Biochemist: The target is a PsrA tetracyclin repressor-like C-terminal domain-containing protein from Actinomycetes, with this sequence: MSIEQLASAFARPMVRALAAGGDELAIMRTVARVATDPPEGWGRLSAKFDRTRKDAVAVLTAKLPGVGRAELNFRTRCAAGLLNWLALAPLGAEVAGKSERQIEQLLLPVVVGALRGASNVR

The starting design is a 68-residue minibinder: NSDDPSDPEWQKRKVQKIVNFKAVTKGMLKFSKDEEFREDLKKSIEENEAIAKRRIKEYGLDEKDYLP

Computed backbone of the complex, before any changes:
């Protein structure tokens, strides 16, 4: 699995929700809020999401062997945080009238950048 | 914005968060096609209803206000 494929898999639910709007986007907004302030009873689903994140870190470890595990873990959390923010943001002109594919084309480079990171570290 | 577990407003917020999460999980079930994930969602819905009922009773709240 490439970093681009991983980024696409990360972004796909949010891309679909942004394109669809309505109930699907409203559900995704509530998921984003739950992730930042979890209710009692979150445990079953949080365990599922944690496994998905760990699987993503494993892919990144193989593709970016020069990057430490702690930093790769941080990058996956940043990518998830970016996607959660998009659910909560007032995205008018940025997504208005765009297809699922068009939204993916805008979002995918950003998610790839978050996962791949910059080669230049201070 | 009290974090005191004895505060009635905190208690109401805690129950409401569980109920909202249950509703979101039902919404996700409408759009999910993966059988394993669907089973996790169904179990989560049952667990959250049970948790909400326990907290409603514990806090002396009215179930009709949260689980109509």
């Amino acid at each position: 699995m490439s970093i681009e494929q991983l980024a696409s898999a990360f972004a796909r639910p949010m891309v679909r929700a942004l394109a669809a709007g309505g109930d699907e986007l409203a559900i995704m907004r509530t998921v984003a809020r739950v992730a930042t302030d979890p209710p009692e009873g979150w445990g079953r689903l949080s365990a599922k999401f944690d496994r998905t994140r760990k699987d993503a870190v494993a892919v990144l470890t193989a593709k970016l062997p020069g990057v430490g595990r702690a930093e790769l873990n941080f990058r996956t959390r940043c990518a998830a945080g970016l996607l959660n923010w998009l659910a909560l943001a007032p995205l008018g002109a940025e997504v208005a009238g765009k297809s699922e594919r068009q939204i993916e084309q805008l979002l995918l480079p950003v998610v790839v950048g978050a996962l791949r990171g910059a080669s230049n570290v201070r | 914005n009290s974090d005191d577990p004895s505060d009635p407003e905190w208690q109401k917020r805690k129950v409401q968060k569980i109920v909202n999460f249950k509703a979101v999980t039902k919404g996700m079930l409408k759009f999910s096609k993966d059988e394993e994930f669907r089973e996790d969602l169904k179990k989560s819905i049952e667990e959250n209803e049970a948790i909400a009922k326990r907290r409603i009773k514990e806090y002396g709240l009215d179930e009709k206000d949260y689980l109509p």

Where do they meet?

Structural biologist: The structures and binding effects here are computed, not measured in a laboratory. Two binder helices lie across a site with a hydrophobic stretch, including target I27, V31, V34, W42 and L45, and a loop running from target D37 to G41. Charged target residues include D37, E40, R33 and R44.

Biochemist: Trial 1 changes the binder from I to K at position 18 and K to H at position 43. What happens?

Structural biologist: Predicted affinity falls sharply. Binder I18 originally rests against target E40, and binder K43 against the similarly charged target R44. The variant cannot be placed reliably, and neither replacement can be blamed alone.

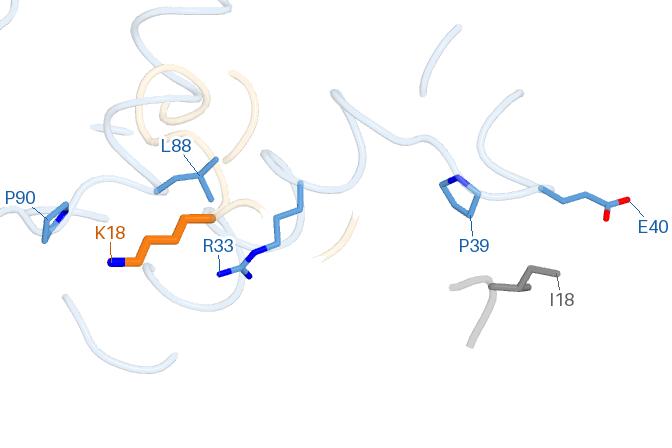
I to K at position 18, overlaid on the earlier pose, with the old side chain gray, the new one orange and target residues, including P39 and E40, blue. Throughout, dashed lines are the polar contacts of just the one model drawn; the text counts only contacts that most of the models share.

Biochemist: Trial 2 combines K to R at position 14, E to L at position 36 and E to F at position 47.

Structural biologist: It scores below the starting design. The original residues form salt bridges with target E40, K48 and R44, respectively. Removing two acids may cost charge pairing, though the new arrangement is uncertain.

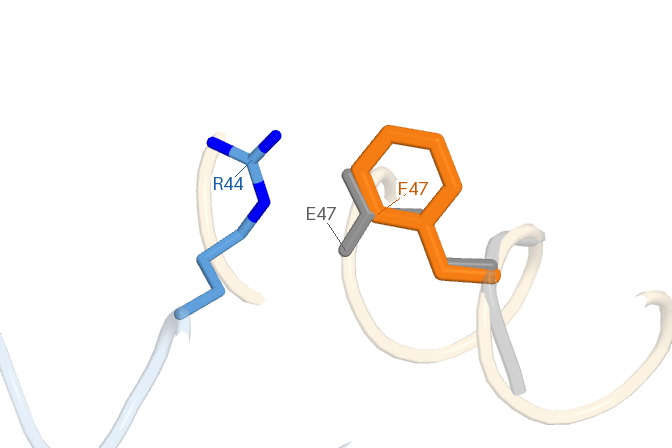
E to F at position 47, overlaid on the earlier pose beside target R44.

Biochemist: What about trial 3, F to Y at position 21?

Structural biologist: Predicted affinity falls. Binder F21 nestles among target V34, P39, G41, W42 and L45. There is no dependable model with tyrosine, but its hydroxyl may be poorly accommodated in this largely nonpolar pocket.

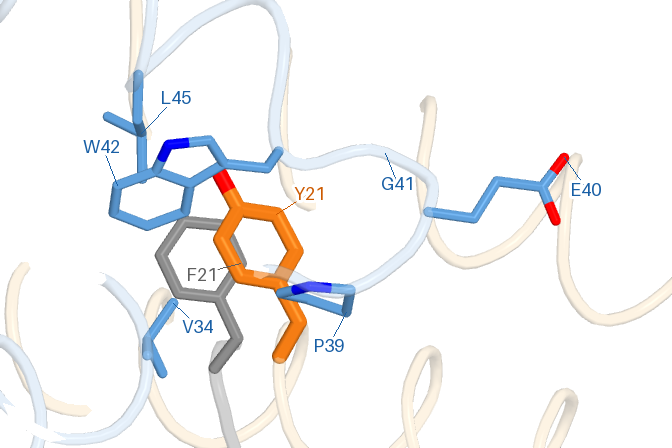
F to Y at position 21, among target V34, P39, W42 and L45.

Biochemist: And trial 4, I to K at position 51?

Structural biologist: That is expected to reduce affinity. Binder I51 lies against target E40. Lysine could in principle pair with that acid, but no clear binding geometry emerges to support this.

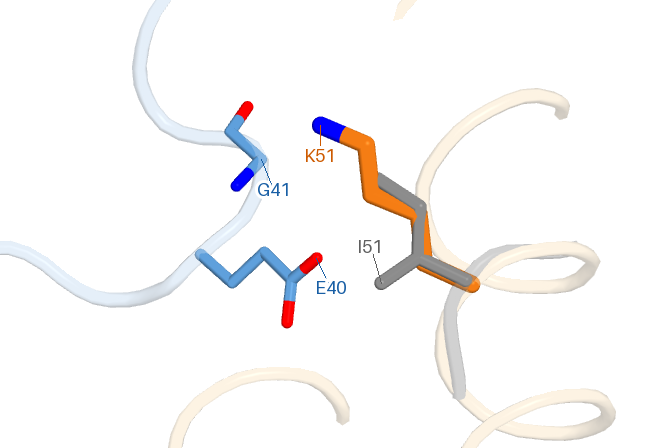
I to K at position 51, overlaid on the earlier pose near target E40 and G41.

Biochemist: Trial 5 is K to L at position 17.

Structural biologist: It scores below the start. Binder K17 forms a salt bridge with target D37 and leans on target P39. The variant's placement is unresolved, but leucine cannot supply the charge, which plausibly explains the loss.

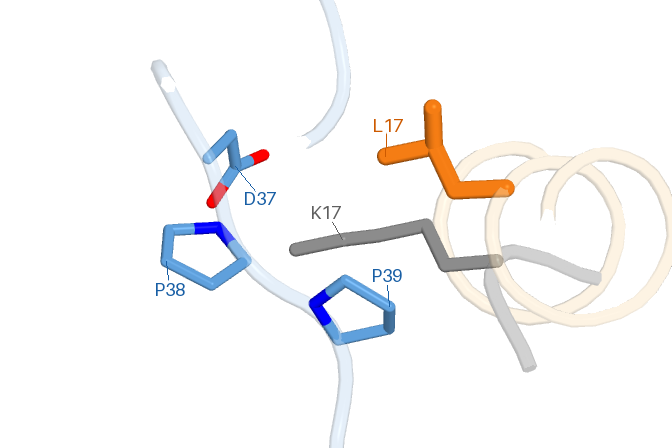
K to L at position 17, beside target D37, P38 and P39.

Biochemist: How does trial 6 fare, with T to F at position 25 and M to F at position 28?

Structural biologist: Predicted affinity falls. Beforehand, binder T25 only grazes target L45, while binder M28 contacts target V31. Two rigid rings may crowd this surface, although their contacts cannot be assigned.

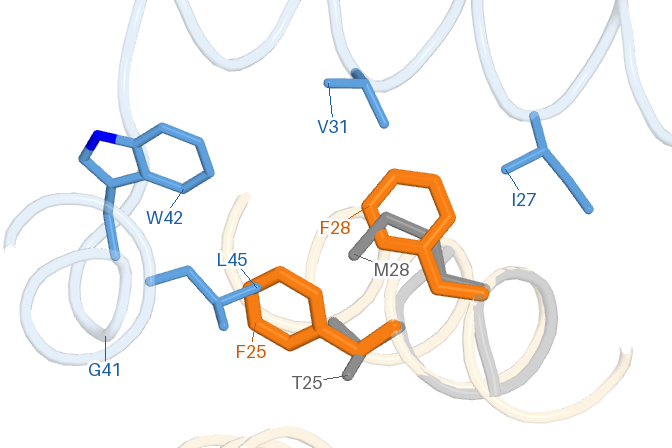
T to F at position 25 and M to F at position 28, overlaid on the earlier pose near target I27, V31 and L45.

Biochemist: Trial 7 brings F to I at position 21, F to V at position 31 and R to G at position 55.

Structural biologist: Together they are expected to reduce affinity. The binder gives up its ring in the pocket, another against target E24 and I27, and a salt bridge to target E40. Any of these could matter, and the resulting complex is uncertain.

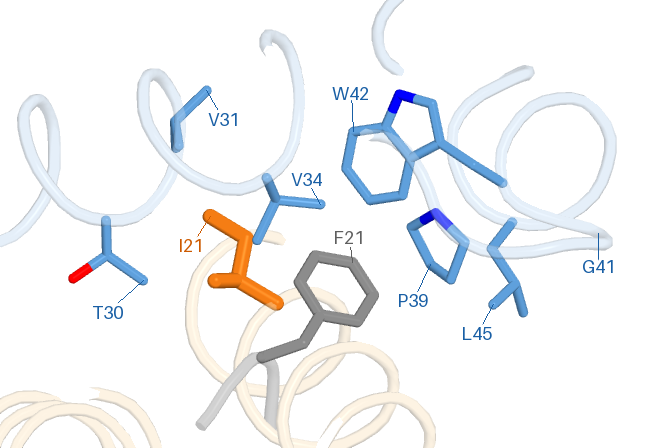
F to I at position 21, among target V34, P39, W42 and L45.

Biochemist: Trial 8 has D to G at position 40, S to G at position 44 and I to L at position 51.

Structural biologist: This scores below the starting design, which remains the current lead. There, binder D40 pairs with target R44, binder S44 brushes the target, and binder I51 meets target E40. The variant has no reliable placement; two glycines might loosen the binder's second helix.

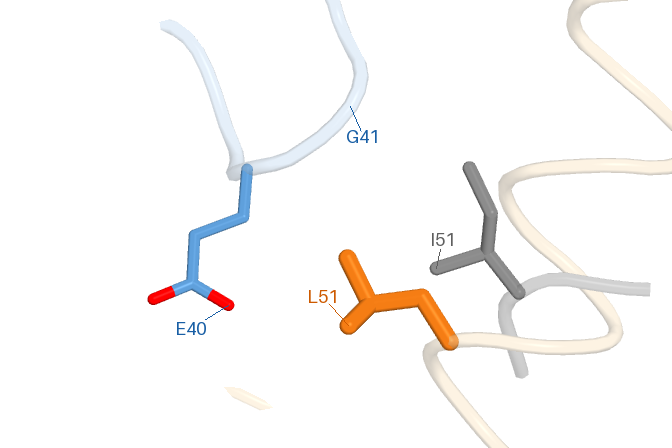
I to L at position 51, beside target E40 and G41.

Biochemist: What does trial 9, K to H at position 14, do?

Structural biologist: Predicted affinity rises, and this becomes the current lead. Binder K14's salt bridge and packing with target E40 give way to a hydrogen bond from H14. The shorter, less flexible histidine may meet that acid at a smaller cost in mobility.

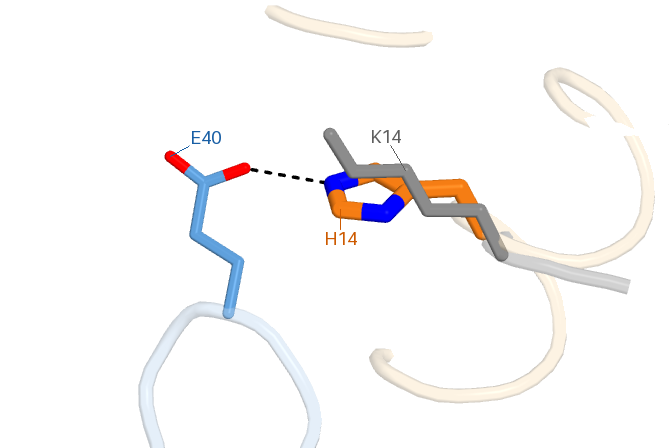
K to H at position 14, beside target E40.

Biochemist: Trial 10 is F to W at position 21.

Structural biologist: It scores below the current lead. Tryptophan keeps most of the pocket contacts, trading target G41 for V31, but binder D40 loses its salt bridge to target R44. The larger ring may shift how the helices sit.

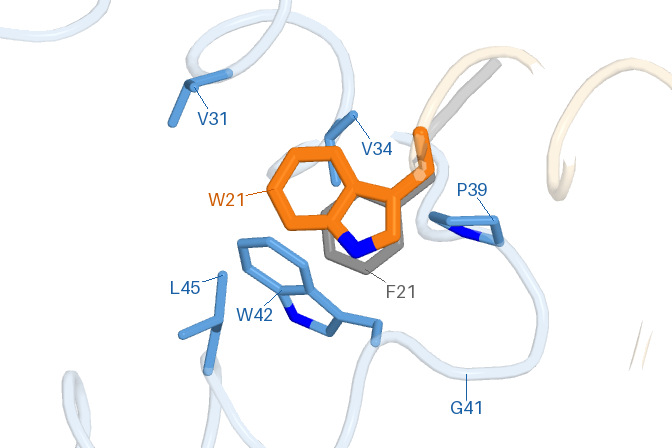
F to W at position 21, among target V31, V34, P39, W42 and L45.

Biochemist: Trial 11 combines I to V at position 18, D to E at position 40 and E to Q at position 47.

Structural biologist: The set is expected to enhance affinity, and all three carry forward. Binder V18 still touches target E40. Binder positions 40 and 47 both lose their salt bridges to target R44, though Q47 stays against it. Elsewhere, binder M28 gains target T30, binder F37 moves from target K48 to L45, and binder F21 and F31 lose target G41 and E24, respectively. These mixed changes do not clearly explain the gain.

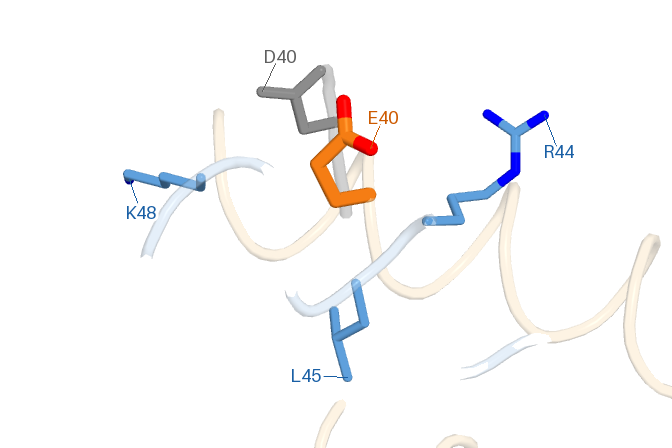
D to E at position 40, near target R44, L45 and K48.

Biochemist: And trial 12, V to D at position 24?

Structural biologist: It scores above the current lead and takes its place. Binder V24 contacts target T30; D24 keeps that contact, reaches target V34 and forms a salt bridge with target R33. Pairing with an arginine beside the hydrophobic patch probably drives the gain. Binder S44 also takes over from F37 against target L45.

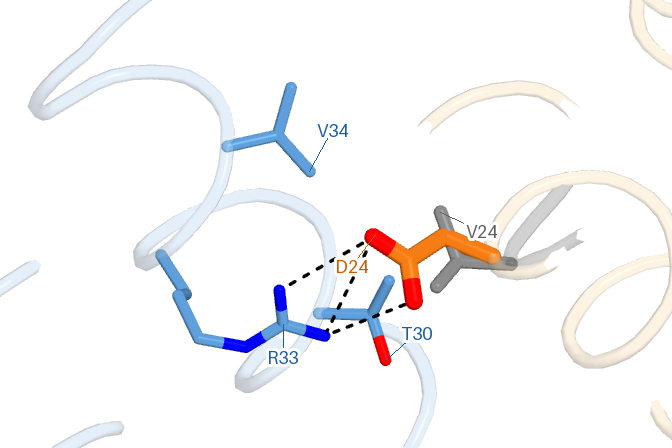
V to D at position 24, beside target T30, R33 and V34.

Biochemist: Trial 13 pairs F to V at position 21 with R to M at position 54.

Structural biologist: Predicted affinity falls steeply. In the current lead, binder F21 fills the pocket and binder R54 pairs with target E40. Valine probably underfills the space, and methionine has no charge, but no trustworthy complex shows the consequences.

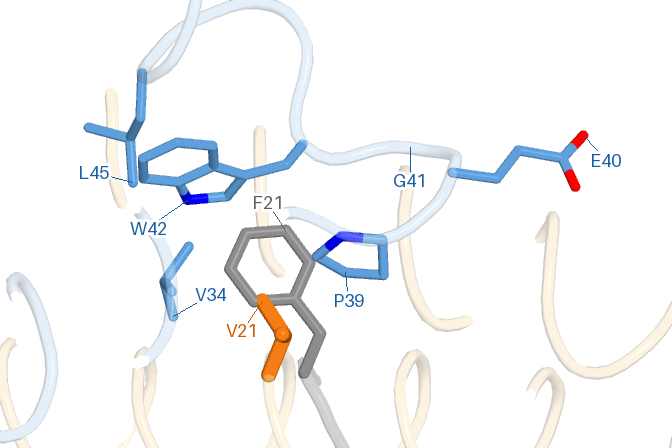
F to V at position 21, among target V34, P39, W42 and L45.

Biochemist: What about trial 14, F to L at position 31 and Q to E at position 47?

Structural biologist: Predicted affinity rises, so both join the current lead. Binder L31 rests on target D23 and I27, as F31 does just beforehand. Binder Q47, by now only skimming target G41 and R44, becomes a glutamate that lies along that arginine and forms a salt bridge. The restored charge is a plausible cause, though leucine may contribute.

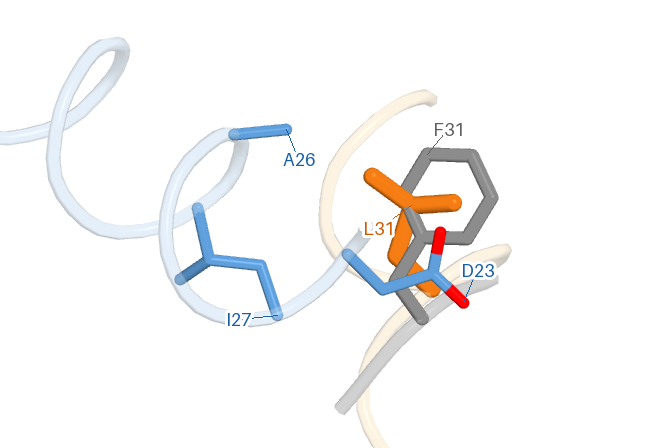
F to L at position 31, near target D23, A26 and I27.

Biochemist: Trial 15 has H to K at position 14, D to N at position 34 and E to D at position 47.

Structural biologist: It scores far below the current lead. Binder H14's hydrogen bond to target E40 disappears, and lysine finds no stable partner this time. Binder D47 keeps the salt bridge to target R44 but loses the packing. Binder position 34, in a loop, makes no lasting target contact either way. The losses at 14 and 47 seem the likelier causes.

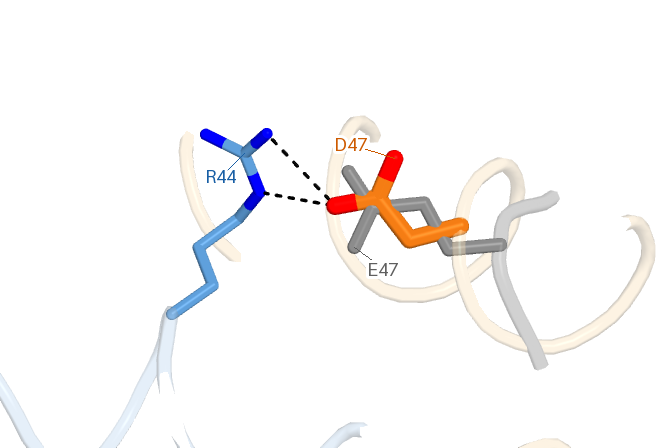
E to D at position 47, beside target R44.

Biochemist: Trial 16 is V to I at position 18.

Structural biologist: Predicted affinity is essentially unchanged, so the current lead keeps valine. Binder V18 now only grazes target P39 and E40, whereas isoleucine sits against that glutamate. The closer contact apparently adds little.

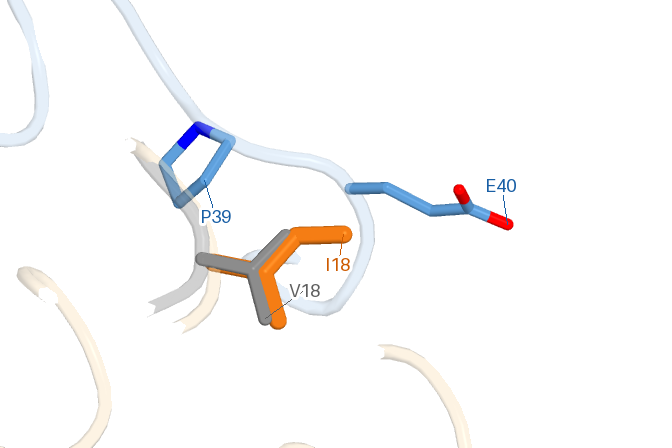
V to I at position 18, near target P39 and E40.

Biochemist: How does trial 17, E to K at position 47, come out?

Structural biologist: It is expected to reduce affinity greatly. Binder E47's salt bridge and packing with target R44 dwindle to a glancing contact. The current lead's salt bridge from binder E40 to target R44 also goes, as does binder S44's contact with target L45. Repulsion between lysine and arginine may unsettle this stretch of helix.

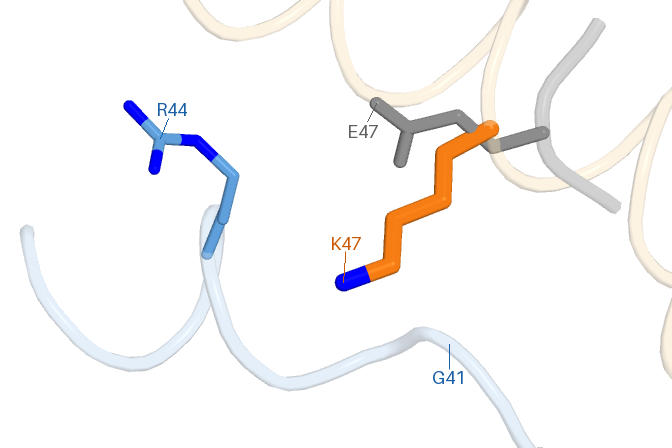
E to K at position 47, near target G41 and R44.

Biochemist: And trial 18, H to S at position 14?

Structural biologist: Predicted affinity falls a long way. Binder H14 hydrogen-bonds to target E40, while serine makes no persistent target contact. Its hydroxyl can form hydrogen bonds, but the side chain is probably too short to reach.

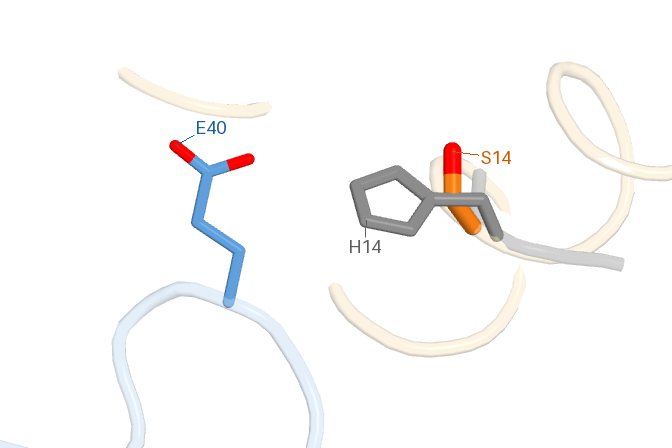
H to S at position 14, beside target E40.

Biochemist: Trial 19 combines F to S at position 21, L to P at position 31 and R to A at position 54.

Structural biologist: That scores far below the current lead. It removes the binder's pocket ring, its leucine against target D23 and I27, and a salt bridge to target E40. Proline may also distort the first helix. The binding mode is undetermined, and the effects cannot be separated.

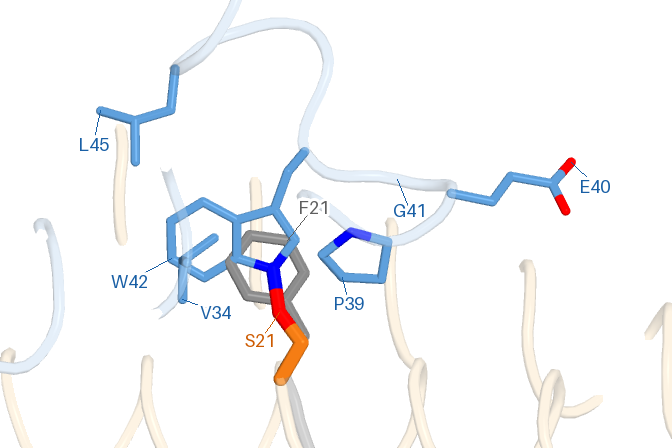
F to S at position 21, among target V34, P39, W42 and L45.

Biochemist: Which design is best overall?

Structural biologist: The one from trial 14, whose predicted affinity is far above the start's. It carries H14, V18, D24, L31 and E40, with position 47 back to its original glutamate: NSDDPSDPEWQKRHVQKVVNFKADTKGMLKLSKDEEFREELKKSIEENEAIAKRRIKEYGLDEKDYLP

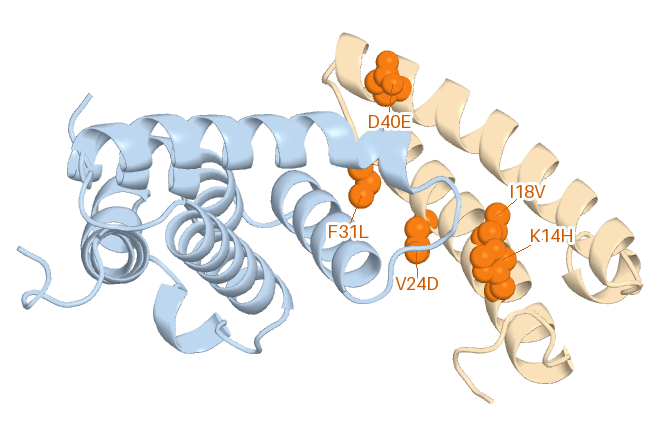
The whole final complex, with the target pale blue, the binder pale orange and side chains that differ from the start as orange spheres.

Biochemist: So what does this target want from a binder?

Structural biologist: The predictions favor a hydrophobic center ringed by well-matched polar partners. On the binder's first helix, that means phenylalanine at 21 against target V34, P39, W42 and L45, histidine at 14 for target E40, lysine at 17 for target D37, and aspartate at 24 for target R33. Each preference is supported by a single replacement. Binder M28 and L31 cover the area around target I27, though their individual value is not isolated, and position 18 accepts valine or isoleucine.

On the second helix, they favor glutamate at binder position 47 for target R44, joined in the final model by binder E40. Binder L41 and S44 meet target L45, while binder I51, R54 and R55 surround target E40.

The predictions argue against tyrosine or tryptophan at binder position 21, serine at 14, leucine at 17, and lysine at 47 or 51. Smaller residues at 21, loss of the arginines at 54 or 55, and glycine or proline within the helices also look unfavorable, although those appear only alongside other replacements.